# Mutating a minibinder against a 2OG-Fe(II) oxygenase

The target is a 2OG-Fe(II) oxygenase from Pseudomonadota.

Target sequence: MKNIKITTNKNNHFIGCWKIEQESLMDEIISYFENNPDKHEFGASGIGEVNKDTKDSIDISIKPKDIKSKKMLVFQKYFGHLNECYWDYLDQYDFIEKKLDNMNIGPFNIQKYNKNGHFKKWHCERESIATSHRVFAWMTYLNDLDSGHTDFLHYDISIKPEKGKTLIWPAEWTHAHRGQEVLENKYIITGWFHFPAISSSNNE

Starting binder sequence: MTDEHREGFALLIYYLNAFKKSDDAKEKREIFKKFRELSDALEAAGADPDLADALYYDIFEHMTFASLKEEESR

Co-folded model of the target and the binder:
Amino acid sequence: MKNIKITTNKNNHFIGCWKIEQESLMDEIISYFENNPDKHEFGASGIGEVNKDTKDSIDISIKPKDIKSKKMLVFQKYFGHLNECYWDYLDQYDFIEKKLDNMNIGPFNIQKYNKNGHFKKWHCERESIATSHRVFAWMTYLNDLDSGHTDFLHYDISIKPEKGKTLIWPAEWTHAHRGQEVLENKYIITGWFHFPAISSSNNE
Amino acid sequence: MTDEHREGFALLIYYLNAFKKSDDAKEKREIFKKFRELSDALEAAGADPDLADALYYDIFEHMTFASLKEEESR
Repeated sequence: MKNIKITTNKNNHFIGCWKIEQESLMDEIISYFENNPDKHEFGASGIGEVNKDTKDSIDISIKPKDIKSKKMLVFQKYFGHLNECYWDYLDQYDFIEKKLDNMNIGPFNIQKYNKNGHFKKWHCERESIATSHRVFAWMTYLNDLDSGHTDFLHYDISIKPEKGKTLIWPAEWTHAHRGQEVLENKYIITGWFHFPAISSSNNE
Repeated sequence: MTDEHREGFALLIYYLNAFKKSDDAKEKREIFKKFRELSDALEAAGADPDLADALYYDIFEHMTFASLKEEESR
């Protein structure tokens, strides 16, 4: 991976940005999405229902346990690269490693936004007690676009989609963000880093 | 298999074993980066993809990413 500096005001914004240089891996993830249409679901909004005025996407949801299969090697390779981005993020903000628990990855999504698709409503990832375990969000753009930027409300930052460009940011309200309307197909893979469950290893 | 590919896989196995033996997080991260870079290079060279994939699967099973470790604890 290659670190990308986000240019903004002098204040720190806590948004990490990298390029995953193995672009063929991005193409393989898109191929997985297109070759598994039986797993496609319309993207849900904040009330748990599909509302295309709020979010207009097609998603595949993947559970961490499901990527341990040898047939899911593409995601194992992707998480190898994502781990390197996260380790660099920890080097930039060593307080995280020194004071917080190790992070888990929960269920994650591949999302396709067809032409005119969007997630234009401002939101953050930690909105309630039910989502209070989320510490960071992560996302990789799987293809290049001149549209469909990710906007961060409080930092006046707008990130252009670029194949392999990877973001890590805090789940908190300070990092309210949105996805602009796309003029062509946009693919992303996205999820969270969250605090571990207290006793998950003791569940039979 | 060419001698260069054979030497590449020998080095890849060396990194895998070093990763498994290490108990220092920063050391494991550096070993993993070297493993991943060599694995990518062997794949790009068309070296035995089944062996490369098997070794990647093995190192992934030993990753300390907590969610995957919790799901594997039995």

All structures and effects on binding here are computed, not measured, and reflect how a structure prediction model judges the interface.

## Round 1

What happens when the binder's glutamate 43, in helix 2, is changed to aspartate?

Result: The design ranks about the same, and the starting binder remains the current lead. Both acids form a salt bridge with the target's Lys77. The shorter one also avoids the like charge of the target's Glu28, with no evident benefit.

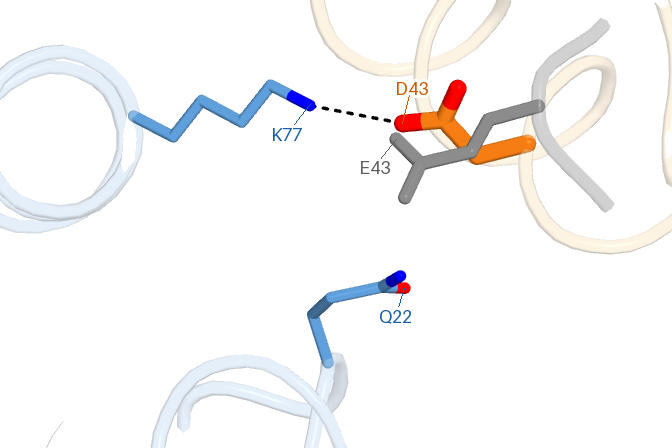
Glutamate 43 to aspartate near the target's Gln22 and Lys77, with the old side chain gray, the new one orange and target residues blue. The close-ups each come from a single predicted structure, whose polar contacts are dashed; the text follows the consensus of the predictions, so the two can differ.

## Round 2

How does the binder fare with phenylalanine 32 to isoleucine and lysine 33 to glutamate in helix 2, plus glutamate 72 to lysine in the terminal loop?

Result: It ranks far worse and is dropped. No reliable placement on the target emerges. Previously, Phe32 lay against the target's Gly80 and Trp87, Lys33 against its Glu84, and Glu72 paired with its Lys68. Losing a ring and reversing charges beside oppositely charged partners could each do harm, but the effects cannot be separated.

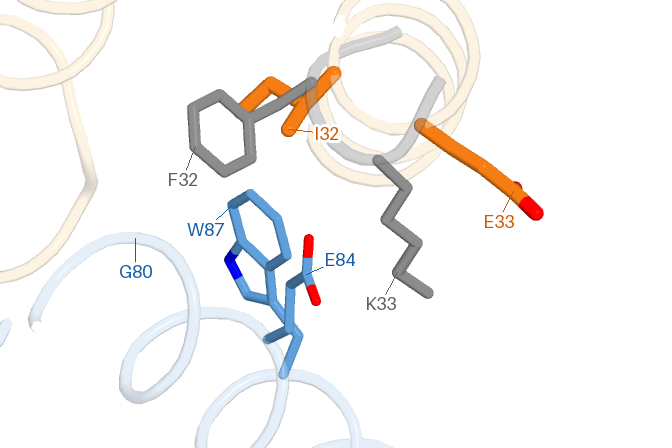
Phenylalanine 32 to isoleucine and lysine 33 to glutamate, with the target's Gly80, Glu84 and Trp87.

## Round 3

What follows from combining phenylalanine 32 to tyrosine, phenylalanine 60 to tyrosine in helix 3, and glutamate 72 to proline?

Result: The combination is predicted to destabilize the complex, so the current lead stays. Tyr32 keeps the old contacts, and Tyr60 adds the target's Ile67 to an existing contact with its Gln76. Pro72 gives up the salt bridge to the target's Lys68, while the binder's Leu68 leaves Ile67. No single mutation can be blamed.

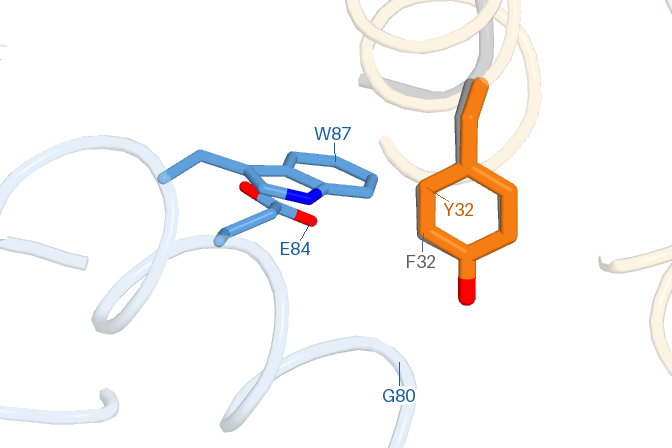
Phenylalanine 32 to tyrosine, with the target's Gly80, Glu84 and Trp87.

## Round 4

What if acids change length, with aspartate 53 to glutamate and glutamate 61 to aspartate in helix 3, and glutamate 70 to aspartate in the loop?

Result: The variant ranks worse and is set aside. Glu53 still touches the target's Leu73 but lacks the salt bridge to its Lys77. Position 61 loses a faint contact with the target's Lys68, and position 70 trades a hydrogen bond to the target's Asn104 for a brush with its Lys65. With charge unchanged, reach may be what matters.

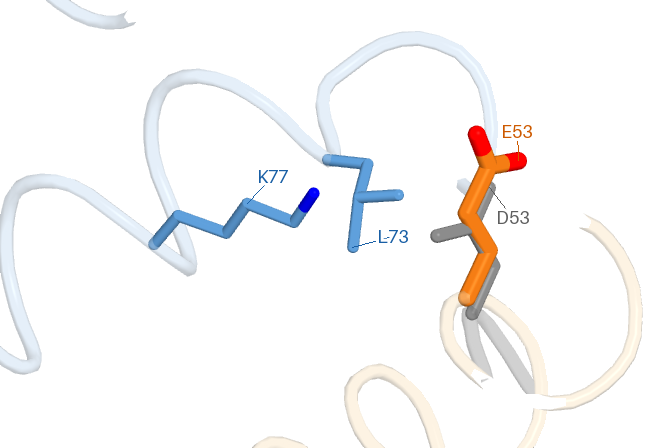
Aspartate 53 to glutamate, with the target's Leu73 and Lys77.

## Round 5

What does tyrosine 57 to phenylalanine do in helix 3?

Result: Predicted stability is essentially unchanged, and the mutation is not kept. Removing the hydroxyl costs a hydrogen bond to the backbone of the target's Lys68. The ring stays against the target's Lys70 and adds its Ser69 and Gln76, which may compensate.

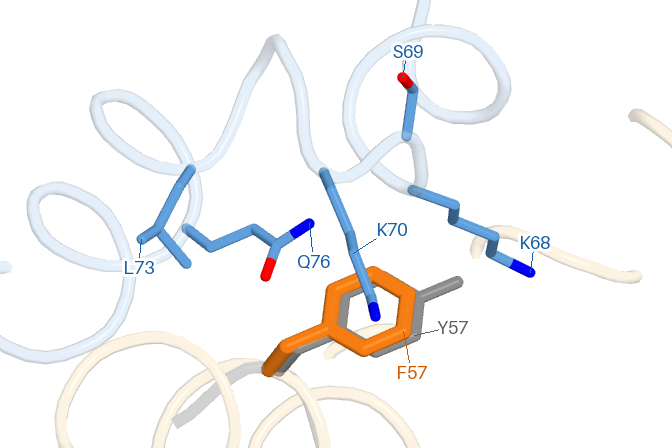
Tyrosine 57 to phenylalanine among the target's Lys68, Ser69, Lys70, Leu73 and Gln76.

## Round 6

And what about its neighbor, with tyrosine 56 to phenylalanine?

Result: This design ranks level with the current lead, which stays. The ring remains on the target's Lys77 and exchanges its Leu73 for its Gln76. The hydroxyl appears to contribute little.

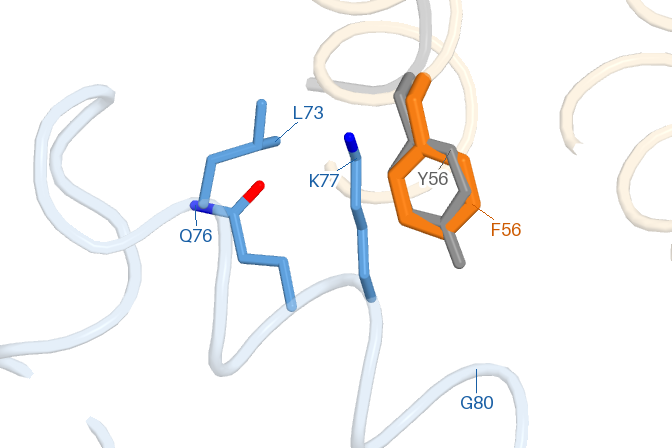
Tyrosine 56 to phenylalanine, with the target's Leu73, Gln76, Lys77 and Gly80.

## Round 7

How does the complex respond to arginine 29 to phenylalanine in helix 2?

Result: The mutation is predicted to destabilize it and is discarded. Arg29 both lay against the target's Trp87 and formed a salt bridge with its Glu97. Phe29 touches the target's Asn83, Glu84 and Trp87 but cannot pair with an acid. The binder shifts, pulling its Phe32 off Trp87 and its Lys33 off Glu84. Arginine's long chain and charged tip seem better suited to this mixed surface.

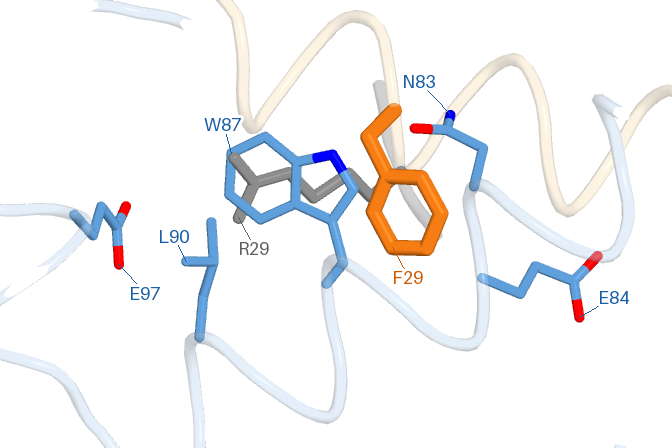
Arginine 29 to phenylalanine, with the target's Asn83, Glu84, Trp87, Leu90 and Glu97.

## Round 8

What comes of glutamate 72 to glutamine in the loop?

Result: The ranking holds steady, and the current lead is unchanged. The neutral amide loses the salt bridge to the target's Lys68 and finds no lasting partner. An exposed ion pair near a chain end is probably worth little.

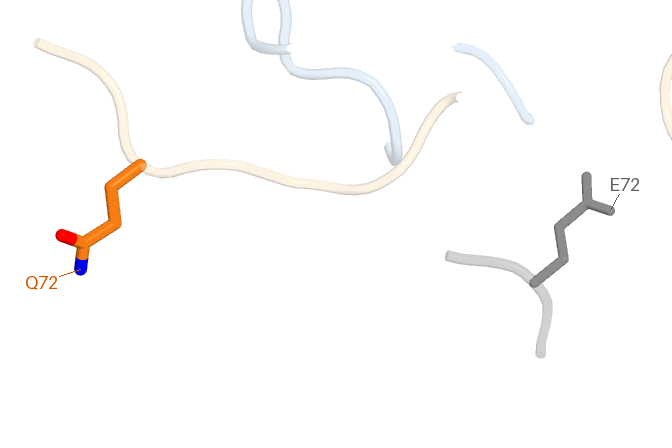
Glutamate 72 to glutamine, with the old binder overlaid on the new pose and no target residue close enough to draw.

## Round 9

What does phenylalanine 60 to tyrosine do by itself?

Result: It is predicted to stabilize the complex and becomes the current lead. Either ring rests on the target's Gln76, so local contacts do not explain the gain. The binder shifts, however, and its Ser67 forms a backbone hydrogen bond with the target's Met103. Its Leu68 moves from the target's Pro64 and Ile67 onto Tyr86 and Met103. The reseated loop may be responsible, and round 3's loss probably involved the accompanying mutations.

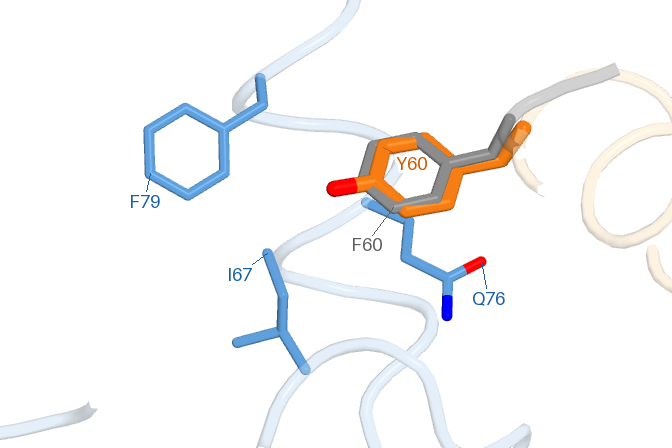
Phenylalanine 60 to tyrosine, with the target's Ile67, Gln76 and Phe79.

## Round 10

Where do we land with arginine 36 to alanine in helix 2, plus leucine 68 to valine and lysine 69 to arginine in the loop?

Result: The design ranks far worse and is abandoned. The model cannot place it with confidence. In the current lead, Arg36 touches the target's His81 and pairs with its Glu84. Leu68 nestles among the target's Tyr86, Met103, Ile105 and Phe193, while Lys69 bonds backbone to backbone with Met103 and Ile105. Trimming side chains may weaken both patches, though no mutation is isolated.

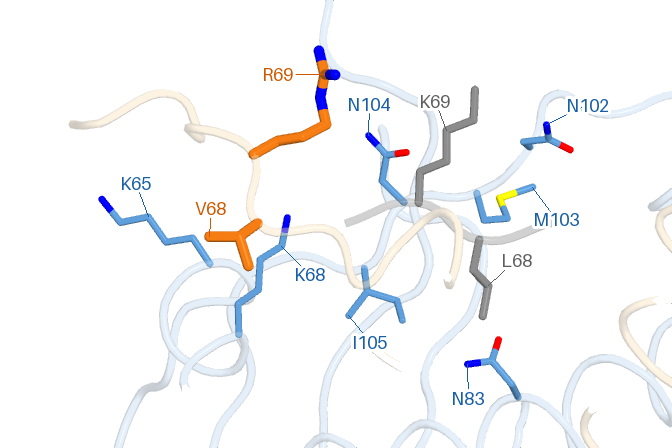
Leucine 68 to valine and lysine 69 to arginine, overlaid on the earlier pose near the target's Lys65, Lys68, Asn83 and Asn102 through Ile105.

## Round 11

What is the effect of aspartate 53 to glutamate alone?

Result: It is predicted to destabilize the complex severely, so Asp53 stays. As in round 4, glutamate keeps the target's Leu73 but loses the salt bridge to its Lys77. The binder shifts, and its loop lets go of the target's Tyr86 and Met103. An extra methylene apparently misplaces the charge, with consequences well beyond this site.

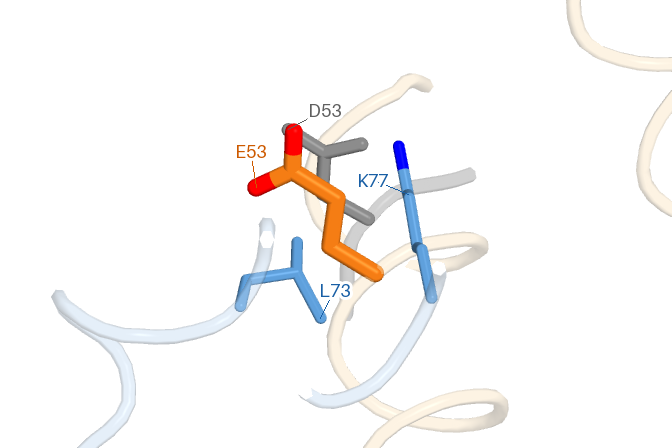
Aspartate 53 to glutamate beside the target's Leu73 and Lys77.

## Round 12

How does the loop take serine 67 to alanine, lysine 69 to glutamate and glutamate 71 to arginine?

Result: The variant ranks worse and is not kept. The original residues made backbone hydrogen bonds along the target's Met103 and Ile105, and Glu71 also bonded to its His194. In the shifted complex, Ala67 touches the target's Pro64, while Glu69 and Arg71 have no stable partners. Side chains may thus govern whether a loop's backbone can pair, though their individual roles are unresolved.

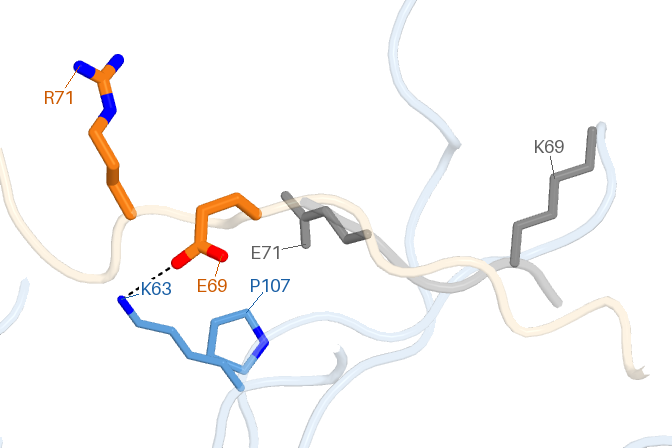
Glutamate 71 to arginine and lysine 69 to glutamate, with the old binder overlaid on the new pose near the target's Lys63 and Pro107.

## Round 13

What happens with tyrosine 56 to phenylalanine and glutamate 61 to glutamine in helix 3, together with methionine 63 to leucine just beyond it?

Result: The set is predicted to stabilize the complex, and all of it passes into the current lead. Phe56 again swaps the target's Leu73 for Gln76, and Gln61 newly grazes the target's Lys68 and Gln76. Where Met63 only skimmed the target's Asn83, Leu63 packs against its Trp87, a natural hydrophobic partner. As the binder shifts, its Lys26 pairs with the target's Glu97 and its Phe65 meets the target's Phe193, while some other loop contacts lapse. Phe56 alone was neutral earlier, but credit belongs to the group.

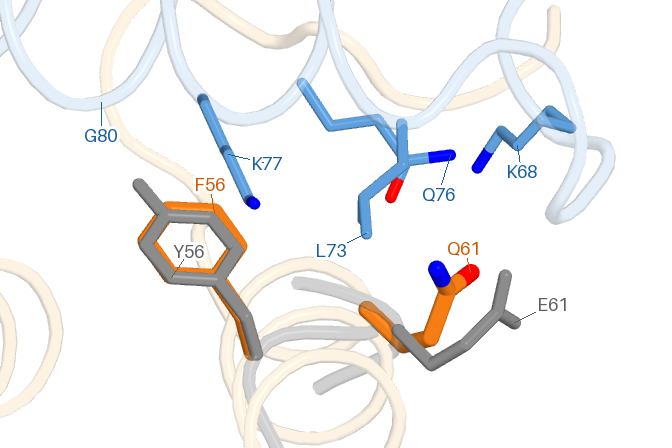
Tyrosine 56 to phenylalanine and glutamate 61 to glutamine, with the target's Lys68, Leu73, Gln76, Lys77 and Gly80.

## Round 14

What does glutamate 70 to alanine do in the loop?

Result: The design ranks much as before, and Glu70 is retained. The glutamate only brushed the target's Lys68, and alanine has no consistent contact, so there was probably little to lose.

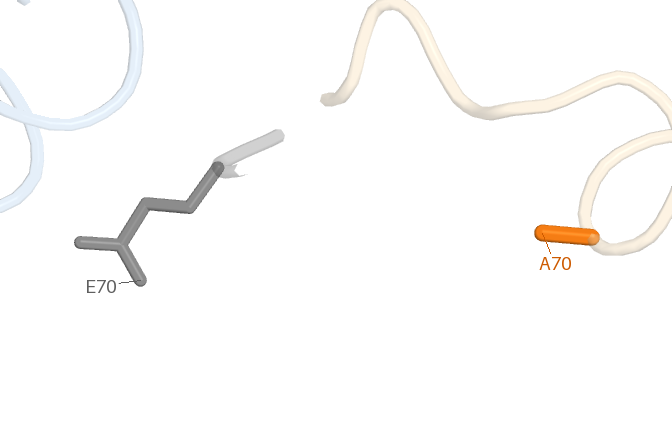
Glutamate 70 to alanine, with the old binder overlaid on the new pose and no target residue near enough to draw.

## Round 15

How does phenylalanine 56 to isoleucine compare?

Result: It ranks worse, and Phe56 stays. Isoleucine keeps the target's Lys77 but touches its Leu73 instead of Gln76, and the binder shifts. Tyrosine touched those same residues without penalty, so the likelier issue is shape: a flat ring seems to fit better than a branched chain.

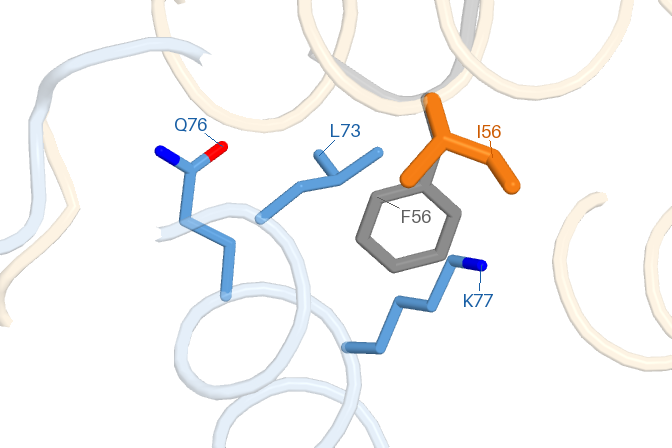
Phenylalanine 56 to isoleucine, with the target's Leu73, Gln76 and Lys77.

## Round 16

What follows from serine 39 to phenylalanine in helix 2?

Result: The mutation is predicted to stabilize the complex and joins the current lead. Serine made no sustained contact, whereas Phe39 lies against the target's Lys77 in a shifted pose. Lysine's hydrocarbon stem can pack against a ring while its tip pairs with acids, so phenylalanine plausibly fills unused space.

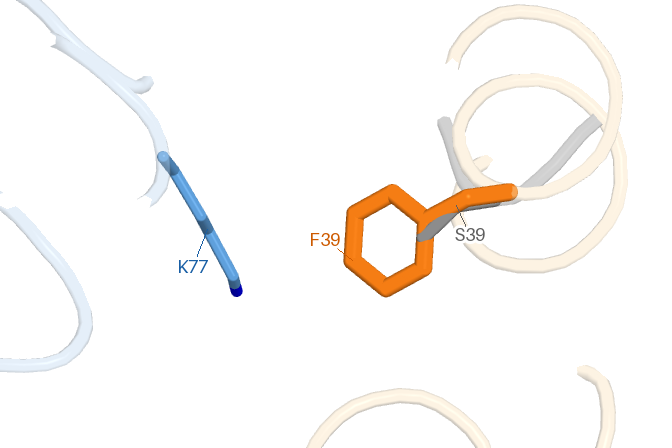
Serine 39 to phenylalanine beside the target's Lys77.

## Round 17

What about phenylalanine 39 to tryptophan?

Result: This variant ranks worse, so Phe39 remains. Tryptophan also rests on the target's Lys77, and the binder's Arg36 gains packing against the target's Glu84. However, the binder's Asp40 and Phe56 lose their packing against the target's Gln22 and Gln76, respectively. The larger ring may crowd its neighbors.

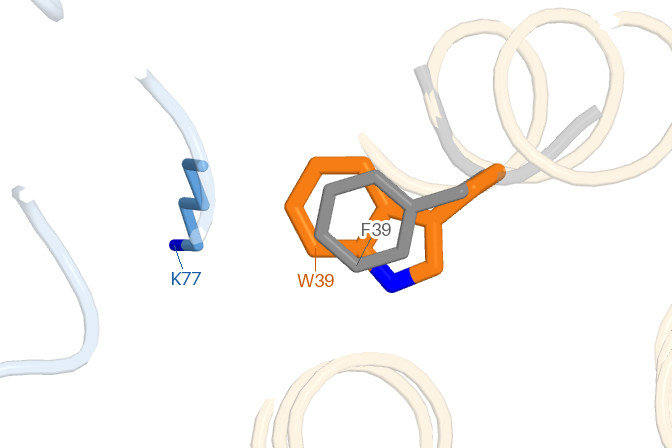
Phenylalanine 39 to tryptophan beside the target's Lys77.

## Round 18

What is the effect of lysine 26 to leucine in helix 2?

Result: Predicted stability hardly moves, and the current lead stands. Leucine forfeits the salt bridge to the target's Glu97 and finds no replacement. The binder's Arg29 also pairs with that acid, which may make Lys26 redundant.

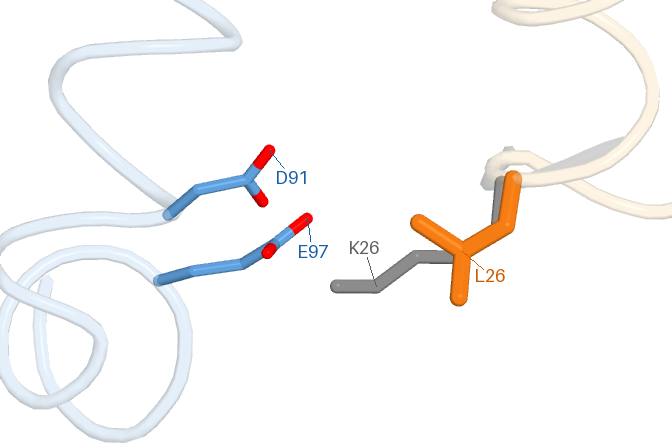
Lysine 26 to leucine, with the target's Asp91 and Glu97.

## What the target wants

The best design comes from round 16. It ranks far better than the start, with a confidently predicted interface. It carries serine 39 to phenylalanine, tyrosine 56 to phenylalanine, phenylalanine 60 to tyrosine, glutamate 61 to glutamine and methionine 63 to leucine.

Final sequence: MTDEHREGFALLIYYLNAFKKSDDAKEKREIFKKFRELFDALEAAGADPDLADALFYDIYQHLTFASLKEEESR

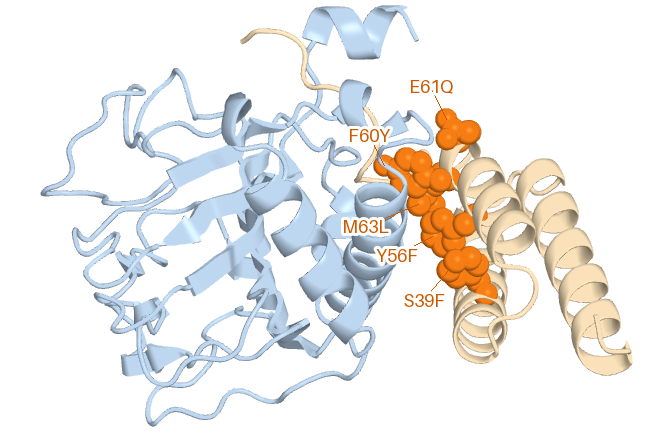
The final complex, with the target pale blue, the binder pale orange and side chains that differ from the start as orange spheres.

Around the target's Gln76 and Lys77, the predictions favor rings and well-placed acids. The binder does best with phenylalanine at 39, either phenylalanine or tyrosine at 56 and 57, and tyrosine at 60. Position 53 needs aspartate, while 43 accepts either acid.

Along the target's Glu84, Trp87 and Glu97, the favored design mixes positive charge with hydrophobic packing. The binder's Arg29 has the most direct support, whereas its Phe32, Lys33, Arg36 and Leu63 were tested only in groups.

The modelled terminal loop keeps few contacts in the end, and the binder's charges at 26, 70 and 72 each seem dispensable. The predictions argue against lengthening the acid at 53, replacing Arg29 with phenylalanine, putting isoleucine at 56, or enlarging the ring at 39 to tryptophan.